Recognition of a clostridial Spo0A homolog by a nanobody

Target, a stage 0 sporulation protein A homolog from Clostridia, possibly a single domain: MEIIICDDNLSERSLMVDYILKWASEKHLEIQINTCKDWMELAAALEGREWDIVIVSLDGVRGLDTASSAQPLSRRLIWISDLDFGVQAYRMCVSYFFMKPVSCQKMQRALECALKGQGTT

Starting nanobody (VHH): QVQLQESGGGLVQAGGSLRLSCAASGGTISDYNMGWFRQAPGKEREFVAASSGDVGKTYYADSVRGRFTISRDNAKNTVYLEMNSLKPEDTAVYYCAALDPNIYRFRRPSAFDFWGQGTQVTVSS

Here is the predicted structure of the unmutated complex.
């Protein structure tokens, strides 16, 4: 399973990596997680290969712009924001949207819902 | 381009301790996820331990958890593997490896870009 996280907050990104690794271990899933910091790096990764899950966790309007650009290039997009973009996430048909702060439970829920093909909540 | 050189291997009795060193040159260890792997004769190279380049988080194989400790000395540009309570099944060639800090696939040798030449550890019963 191949996951990419776009987040410029190093501490937050490290926590997300840990939560995903713990979830994958509990599910007995072989996993690779890549990280990047902005749209330019994310776009390059999306052109280079397919990802099972794309996570955009950039704050504010940069997050909206990045999620909007990534959605048509992604099998499953999880969008995490400091702002309530729930209506935008619904209209964009992202696989899952939730507001920060990131927690282990929120991350696990998002992963499970995105893999089952459920929409945003 | 980072180049890695392991040292500190040798012969040790069961229950003993050993510290491996991995000196890096041509690059800085803080720019990499760093890992230790081992290969026993006739077996595949297997994951032992890793340290992330971003926040220094550590990861261990279940078979070594609580006995082995990975650490870094950024001033010496060196990664260590402290091995305690050694068992005959720990006998292997130990390899240091480096991986892009943005890639979290520590358990697979194929994910690592740079490798040392290995150091032999032999644990007698």
């Amino acid at each position: 399973m191949e996951i990419i996280i776009c987040d410029d907050n190093l501490s937050e990104r490290s926590l997300m990596v840990d939560y995903i690794l713990k979830w994958a271990s509990e599910k007995h899933l072989e996993i690779q997680i890549n990280t990047c910091k902005d749209w330019m790096e994310l776009a390059a990764a999306l052109e280079g290969r397919e990802w099972d899950i794309v996570i955009v966790s950039l704050d504010g309007v940069r997050g909206l712009d990045t999620a909007s650009s990534a959605q048509p290039l992604s099998r499953r997009l999880i969008w995490i924001s400091d702002l309530d973009f729930g209506v935008q996430a619904y209209r964009m048909c992202v696989s899952y949207f939730f507001m920060k702060p990131v927690s282990c439970q929120k991350m696990q829920r998002a992963l499970e819902c995105a893999l089952k093909g459920q929409g945003t909540t | 381009q980072v180049q890695l050189q392991e040292s500190g291997g040798g012969l040790v009795q069961a229950g003993g301790s050993l510290r491996l060193s991995c000196a890096a040159s041509g690059g800085t260890i803080s720019d990499y996820n760093m890992g230790w792997f081992r290969q026993a004769p006739g077996k595949e190279r297997e994951f032992v331990a890793a340290s992330s380049g971003d926040v220094g988080k550590t990861y261990y194989a279940d078979s070594v958890r609580g006995r082995f400790t990975i650490s870094r000395d950024n001033a010496k540009n060196t990664v260590y593997l402290e091995m305690n309570s050694l068992k005959p099944e720990d006998t292997a060639v130990y390899y240091c490896a480096a991986l892009d800090p943005n890639i979290y696939r520590f358990r697979r040798p194929s994910a690592f870009d740079f490798w040392g030449q290995g150091t032999q550890v032999t644990v007698s019963s």

The site had two parts. A helical face of the target presented Leu10, Ser14, Leu15, Val17, Asp18 and Leu21, and beside it a strand ran from Ile31 through Gln32, Ile33 and Asn34 to Thr35, preceded by Glu30 in a loop. All structures were predicted, and each binding verdict was computed from them rather than measured. Numbering ran sequentially along each chain, not by an antibody scheme.

Each mutant was made from the best design so far, called the reference, and compared with it. The first reference was the starting nanobody, whose position on the target was too uncertain for contacts to be assigned.

The first mutant carried I103L in the nanobody's third binding loop, CDR3, where Ile103 had no established partner. When the substitution was introduced, the predicted verdict for binding was impairment. Leucine kept the size and hydrophobicity of isoleucine and only moved the branch point, but with the complex still ill defined, no contact explained the loss.

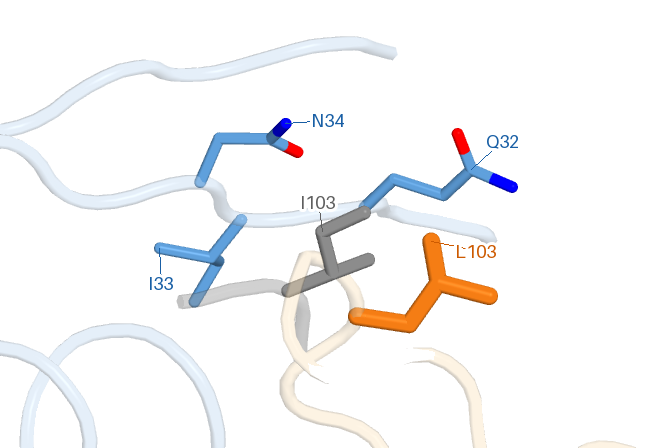
Nanobody substitution I103L beside target Gln32, Ile33 and Asn34, with the old side chain gray, the new one orange and the target's residues blue. Throughout, dashed lines are the polar contacts of just the one model drawn; a bond that most other predictions lack is treated as absent in the text.

Y59Q replaced an aromatic residue of CDR2, likewise without assigned contacts. The prediction was a regression from the reference. Glutamine could still form hydrogen bonds but lacked tyrosine's broad, flat ring. The mutant had no reliable placement to show whether that mattered.

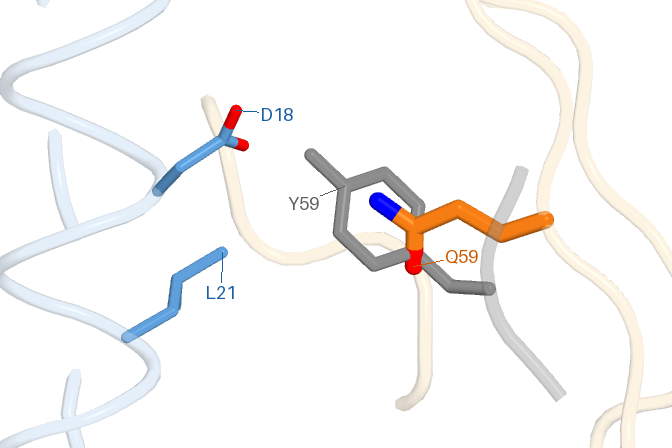
Y59Q beside target Asp18 and Leu21.

Y59G and I103N altered both of those positions at once. With the reference as the baseline, the pair lowered predicted affinity. Glycine removed a side chain and asparagine made another polar, so lost nonpolar surface was a possible cause, although the binding geometry remained unresolved.

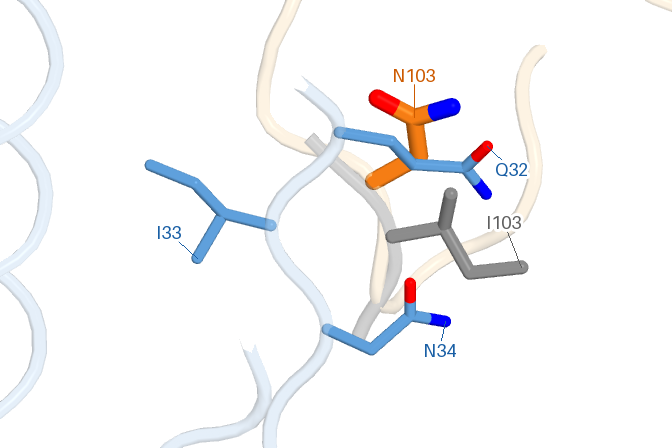
I103N beside target Gln32, Ile33 and Asn34.

Y104L exchanged a CDR3 tyrosine, whose partners were undetermined, for a smaller aliphatic residue. Of the reference and this mutant, the better predicted binder was the reference. The mutant found no dependable orientation, so the cost of removing the ring and hydroxyl could not be traced.

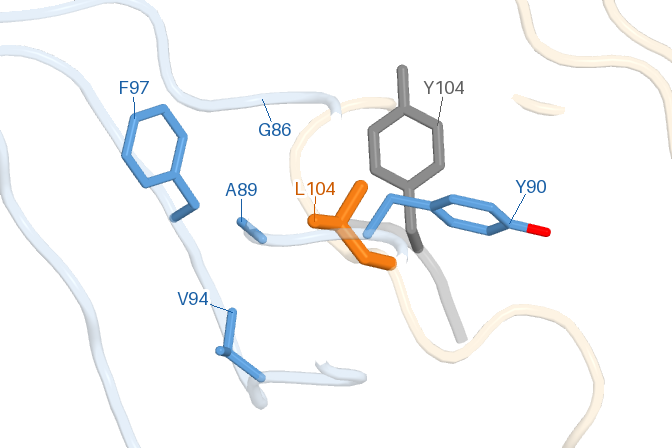
Y104L, with the old nanobody laid onto the new pose, near target Gly86, Ala89, Tyr90, Val94 and Phe97.

N102H and I103Y put rings at adjacent CDR3 positions, neither with known contacts. With both introduced, binding was predicted to be impaired. The added aromatic surface did not settle the nanobody on the target, and the structural cause was unclear.

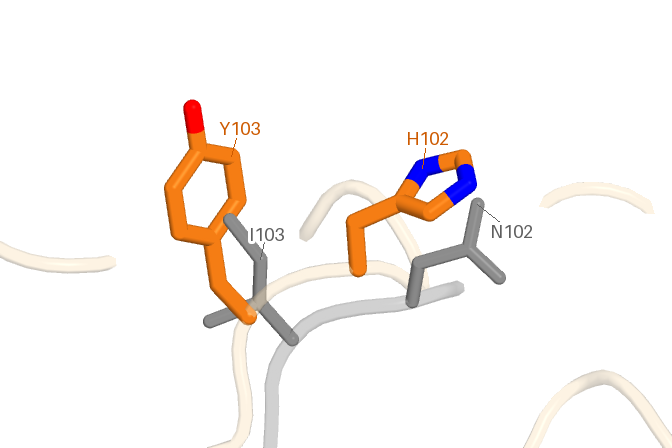
N102H and I103Y, with the old nanobody laid onto the new pose and no target residue close enough to draw.

D54S in CDR2 and N102T in CDR3 gave small hydroxyl side chains to two positions without defined partners. The computed result was a regression from the reference. The pair removed a negative charge and an amide, but yielded no trustworthy interface in which to judge either change.

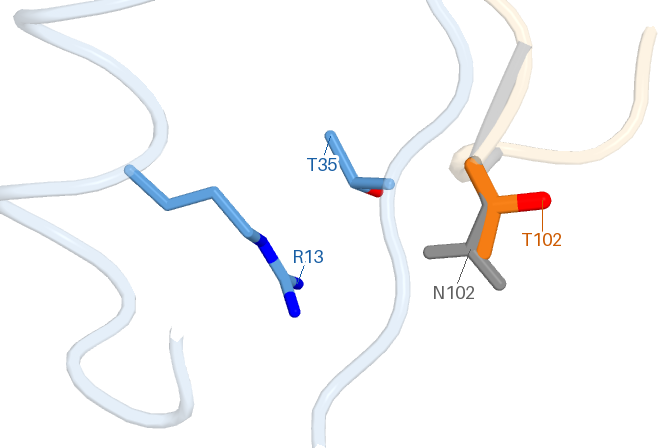
N102T beside target Arg13 and Thr35.

I103E and Y104L combined a new charge in CDR3 with removal of the neighbouring ring, again where contacts were unknown. Relative to the reference, they lowered expected affinity. No secure arrangement emerged, and because Y104L had been unfavorable alone, the glutamate could not be blamed separately.

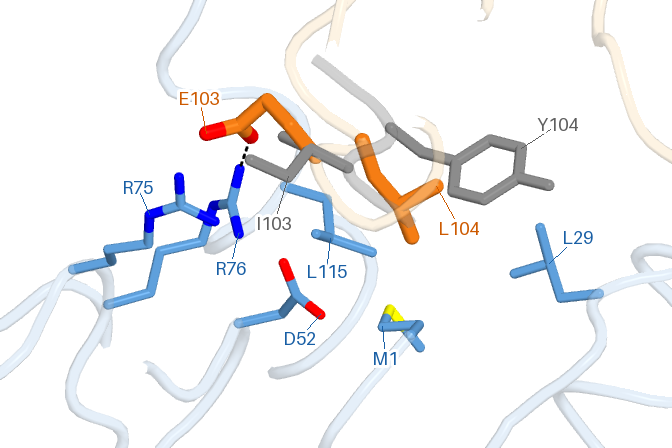
Y104L and I103E, with the old nanobody laid onto the new pose, near target Met1, Leu29, Asp52, Arg75, Arg76 and Leu115.

R105Q and R108I neutralized two CDR3 arginines whose partners could not be identified. Between mutant and reference, the prediction favored the reference, which therefore remained the starting nanobody. Attraction to acidic target residues may have weakened, but the placement was too doubtful to confirm it.

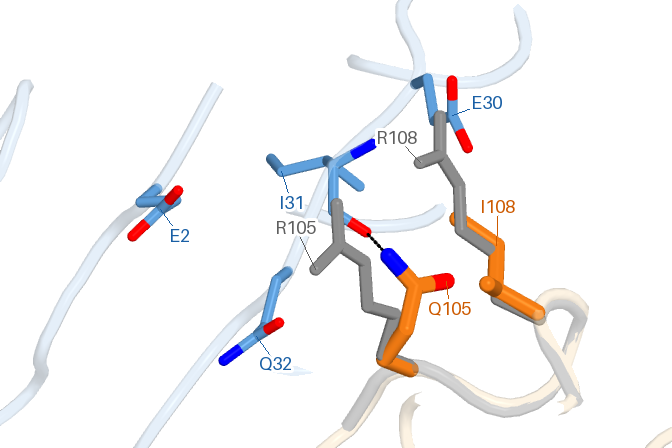
R105Q and R108I near target Glu2, Glu30, Ile31 and Gln32.

S52T and K57R were conservative substitutions in CDR2, where neither Ser52 nor Lys57 had assignable contacts. When they were introduced, the predicted verdict was a large improvement, and the mutant became the reference. The nanobody now took a well-defined position. Its Arg57 hydrogen-bonded to target Ser14 and lay against Asp18, with which it formed a salt bridge, while Thr52 made no consistent contact. Arginine's guanidinium group offers more hydrogen-bond donors than lysine's amine, which plausibly let it span two residues one helical turn apart. An indirect contribution from Thr52 could not be excluded.

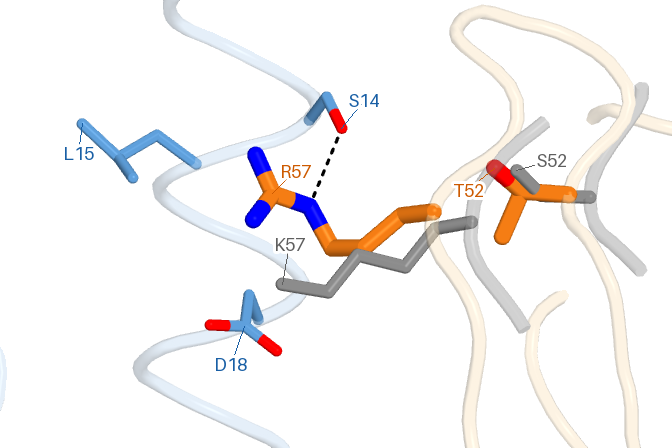
K57R and S52T with target Ser14, Leu15 and Asp18.

D54N and Y59Q were then made in the same loop. Nanobody Asp54 had only grazed target Ser14, whereas Tyr59 had hydrogen-bonded to target Asp18 and rested against Leu21. The prediction was a large regression from the reference, and the defined binding geometry disappeared. Tyrosine could serve an acid with its hydroxyl and a leucine with its ring, a double role that glutamine probably could not fill. This agreed with the earlier result for Y59Q alone, although D54N may have added to the loss.

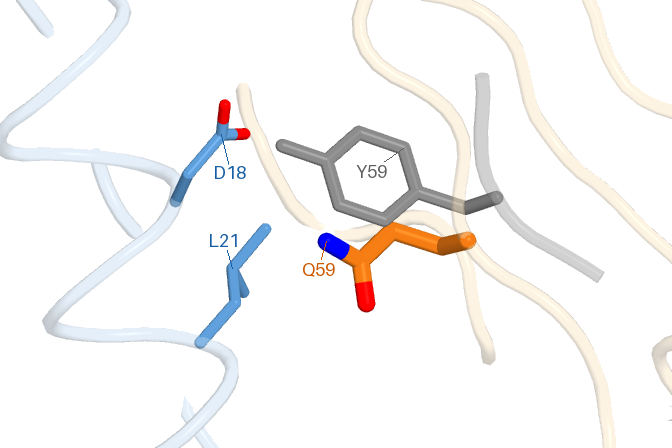
Y59Q with target Asp18 and Leu21.

R105I replaced a CDR3 arginine that had formed a salt bridge with target Glu30 and leaned against Gln32. With the reference as the baseline, it raised predicted affinity and was carried forward. Ile105 kept the contact with Gln32 and gave up the salt bridge. An exposed ion pair often gains little once the costs of shedding water and ordering a long side chain are paid, so the compact isoleucine may have supplied the useful packing more cheaply.

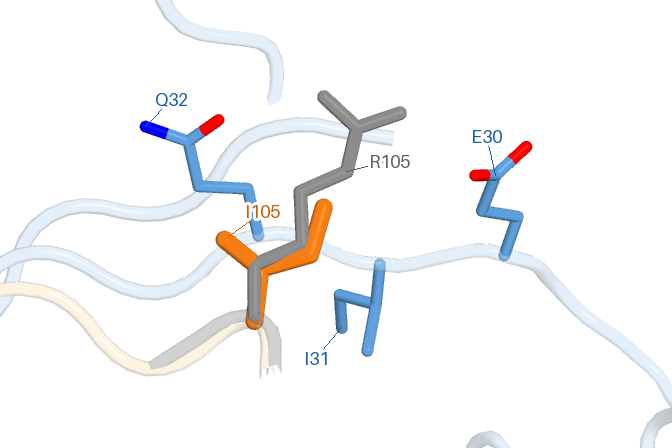
R105I beside target Glu30, Ile31 and Gln32.

N102M and I105E changed two residues facing the target's strand. Nanobody Asn102 had lain against target Thr35, joined to it by a main-chain hydrogen bond and a further polar bond, and Ile105 had touched Gln32. Of the two designs, the reference was by far the better predicted binder. The mutant could not be placed reliably. A glutamate at position 105 might have been repelled by target Glu30, a penalty that neither arginine nor isoleucine would incur, but the methionine's share was unknown.

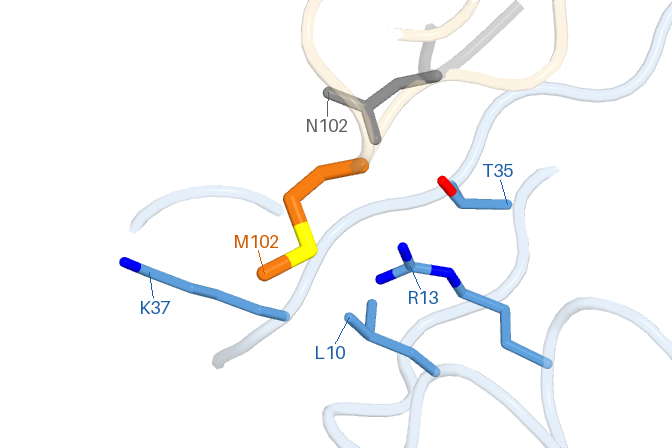
N102M near target Leu10, Arg13, Thr35 and Lys37.

R57D reversed the charge of the CDR2 residue that, in the current reference, hydrogen-bonded to target Ser14 and lay across Leu15 and Asp18. With this substitution alone, the computed verdict was severe impairment, and the nanobody's orientation became uncertain. Aspartate was probably too short to reproduce those contacts, and it would have presented a negative charge to Asp18. The result supported a direct role for Arg57 in recognizing the helix.

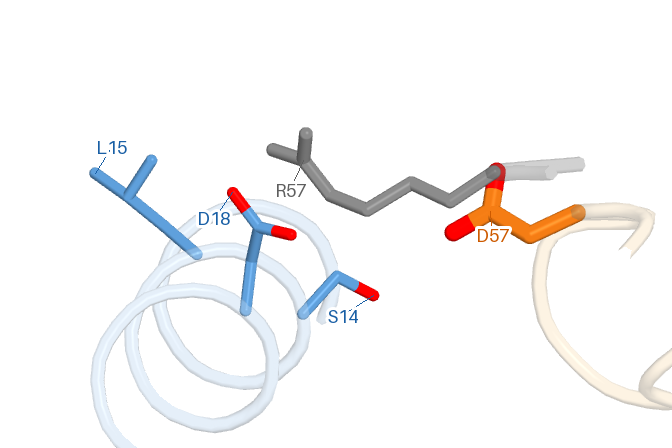
R57D beside target Ser14, Leu15 and Asp18.

P101V and N102R altered consecutive CDR3 residues. Pro101 had made no persistent contact, while Asn102 had packed and hydrogen-bonded against target Thr35. The prediction was an improvement on the reference, and both substitutions were kept. Val101 also lacked a regular partner, and Arg102 retained only the main-chain bond to Thr35, but in CDR2 Val55 gained contact with target Leu10. The local contacts did not explain the gain. Replacing proline may have let the loop relax and the nanobody shift, although neither substitution was tested alone.

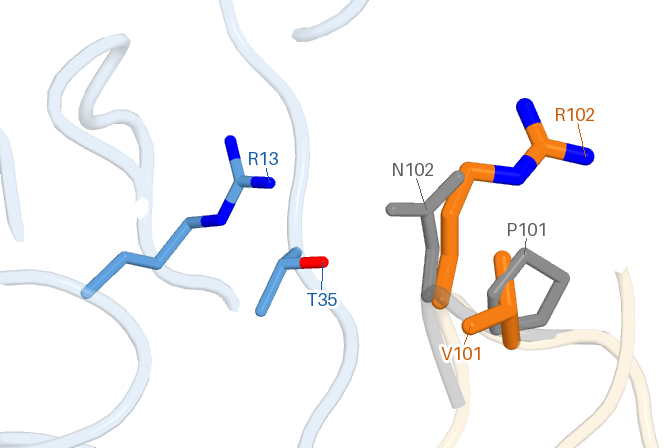
N102R and P101V with target Arg13 and Thr35.

V55P and R108K affected opposite ends of the interface. Val55 in CDR2 had sat against target Leu10 and Ser14, and Arg108 in CDR3 had formed a salt bridge with Glu30. Against the reference, the pair lowered predicted affinity sharply. Lys108 preserved the salt bridge and lay against Glu30, but Pro55 touched only Ser14. Nanobody Arg57 lost its hydrogen bond to Ser14, and Tyr59 lost both Asp18 and Leu21. A new hydrogen bond from Asp54 to target Ser14 and a salt bridge from Arg102 to target Glu41 did not compensate. The clustering of losses in CDR2 suggested that proline had distorted that loop, without ruling out an effect of the lysine.

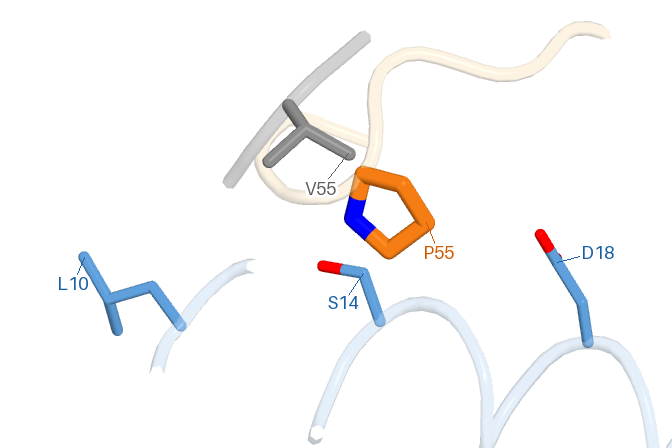
V55P beside target Leu10, Ser14 and Asp18.

Y104L was next made in a background where the tyrosine's contacts were defined. Tyr104 had nestled among target Val17, Ile33 and Thr35, with a main-chain hydrogen bond to Ile33. Of mutant and reference, the better predicted binder was the reference, by a wide margin. The complex no longer had a clear geometry. The ring had spanned helix and strand, and the shorter, branched leucine probably could not fill that space despite being hydrophobic.

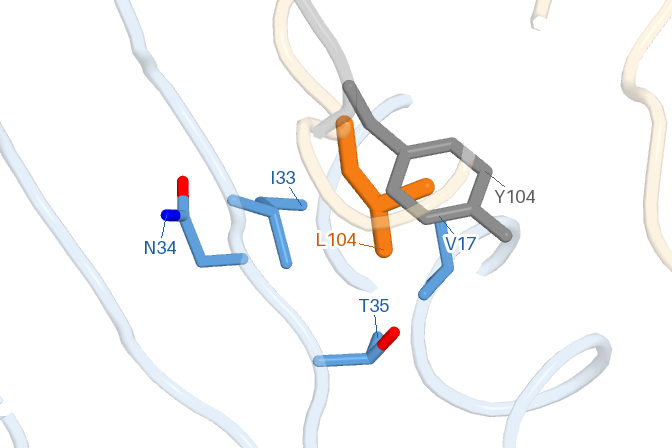
Y104L, with the mutant laid onto the earlier design's pose, beside target Val17, Ile33, Asn34 and Thr35.

R57K and Y104K placed a lysine in each of the two loops. Arg57 had engaged target Ser14, Leu15 and, through a salt bridge, Asp18, while Tyr104 had contacted Val17, Ile33 and Thr35. When both were introduced, the predicted verdict was a large impairment, and no credible binding arrangement remained. Lys57 preserved the charge but not arginine's hydrogen-bonding pattern, and Lys104 would have brought a charge onto a largely nonpolar patch. Either could have contributed.

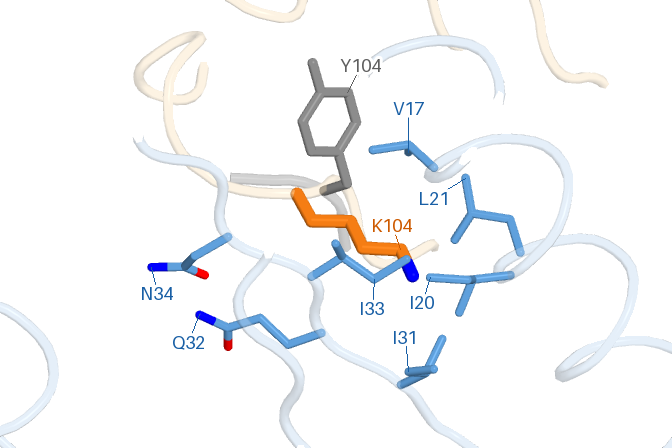
Y104K, with the mutant laid onto the earlier design's pose, near target Val17, Ile20, Leu21 and Ile31 to Asn34.

The best design overall was the one completed by P101V and N102R, which also carried S52T, K57R and R105I. It was predicted to bind far better than the starting nanobody, through a confidently modelled interface.

Its sequence: QVQLQESGGGLVQAGGSLRLSCAASGGTISDYNMGWFRQAPGKEREFVAASTGDVGRTYYADSVRGRFTISRDNAKNTVYLEMNSLKPEDTAVYYCAALDVRIYIFRRPSAFDFWGQGTQVTVSS

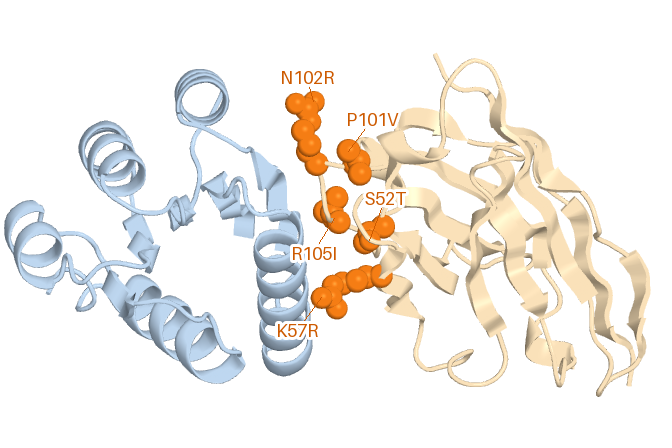
The whole final complex, with the target pale blue, the nanobody pale orange and the side chains that differ from the start as orange spheres.

Taken together, the predictions favored a binder that held both the helix and the strand. On the helix, they favored arginine at nanobody position 57, long and cationic enough to link target Ser14 and Asp18, and tyrosine at 59 to reach both Asp18 and Leu21. Nanobody Asp54 and Val55 covered target Leu10. Between helix and strand, the preferred residue at 104 was tyrosine, whose ring leucine could not replace. Along the strand, the nanobody's main chain at 102 and 104 paired with target Thr35 and Ile33, isoleucines at 103 and 105 met Gln32, and Arg108 supplied a positive charge for Glu30.

The predictions disfavored an acid at 57, loss of either tyrosine ring, and even leucine at 103 in the starting background. On the weaker evidence of paired substitutions, they also argued against proline at 55 and an acid at 105. Salt bridges alone were a poor guide, since one was given up at 105 with a predicted gain, and another appeared at 102 in a mutant predicted to bind much more weakly. The favored designs kept their charged contacts together with close packing and main-chain pairing.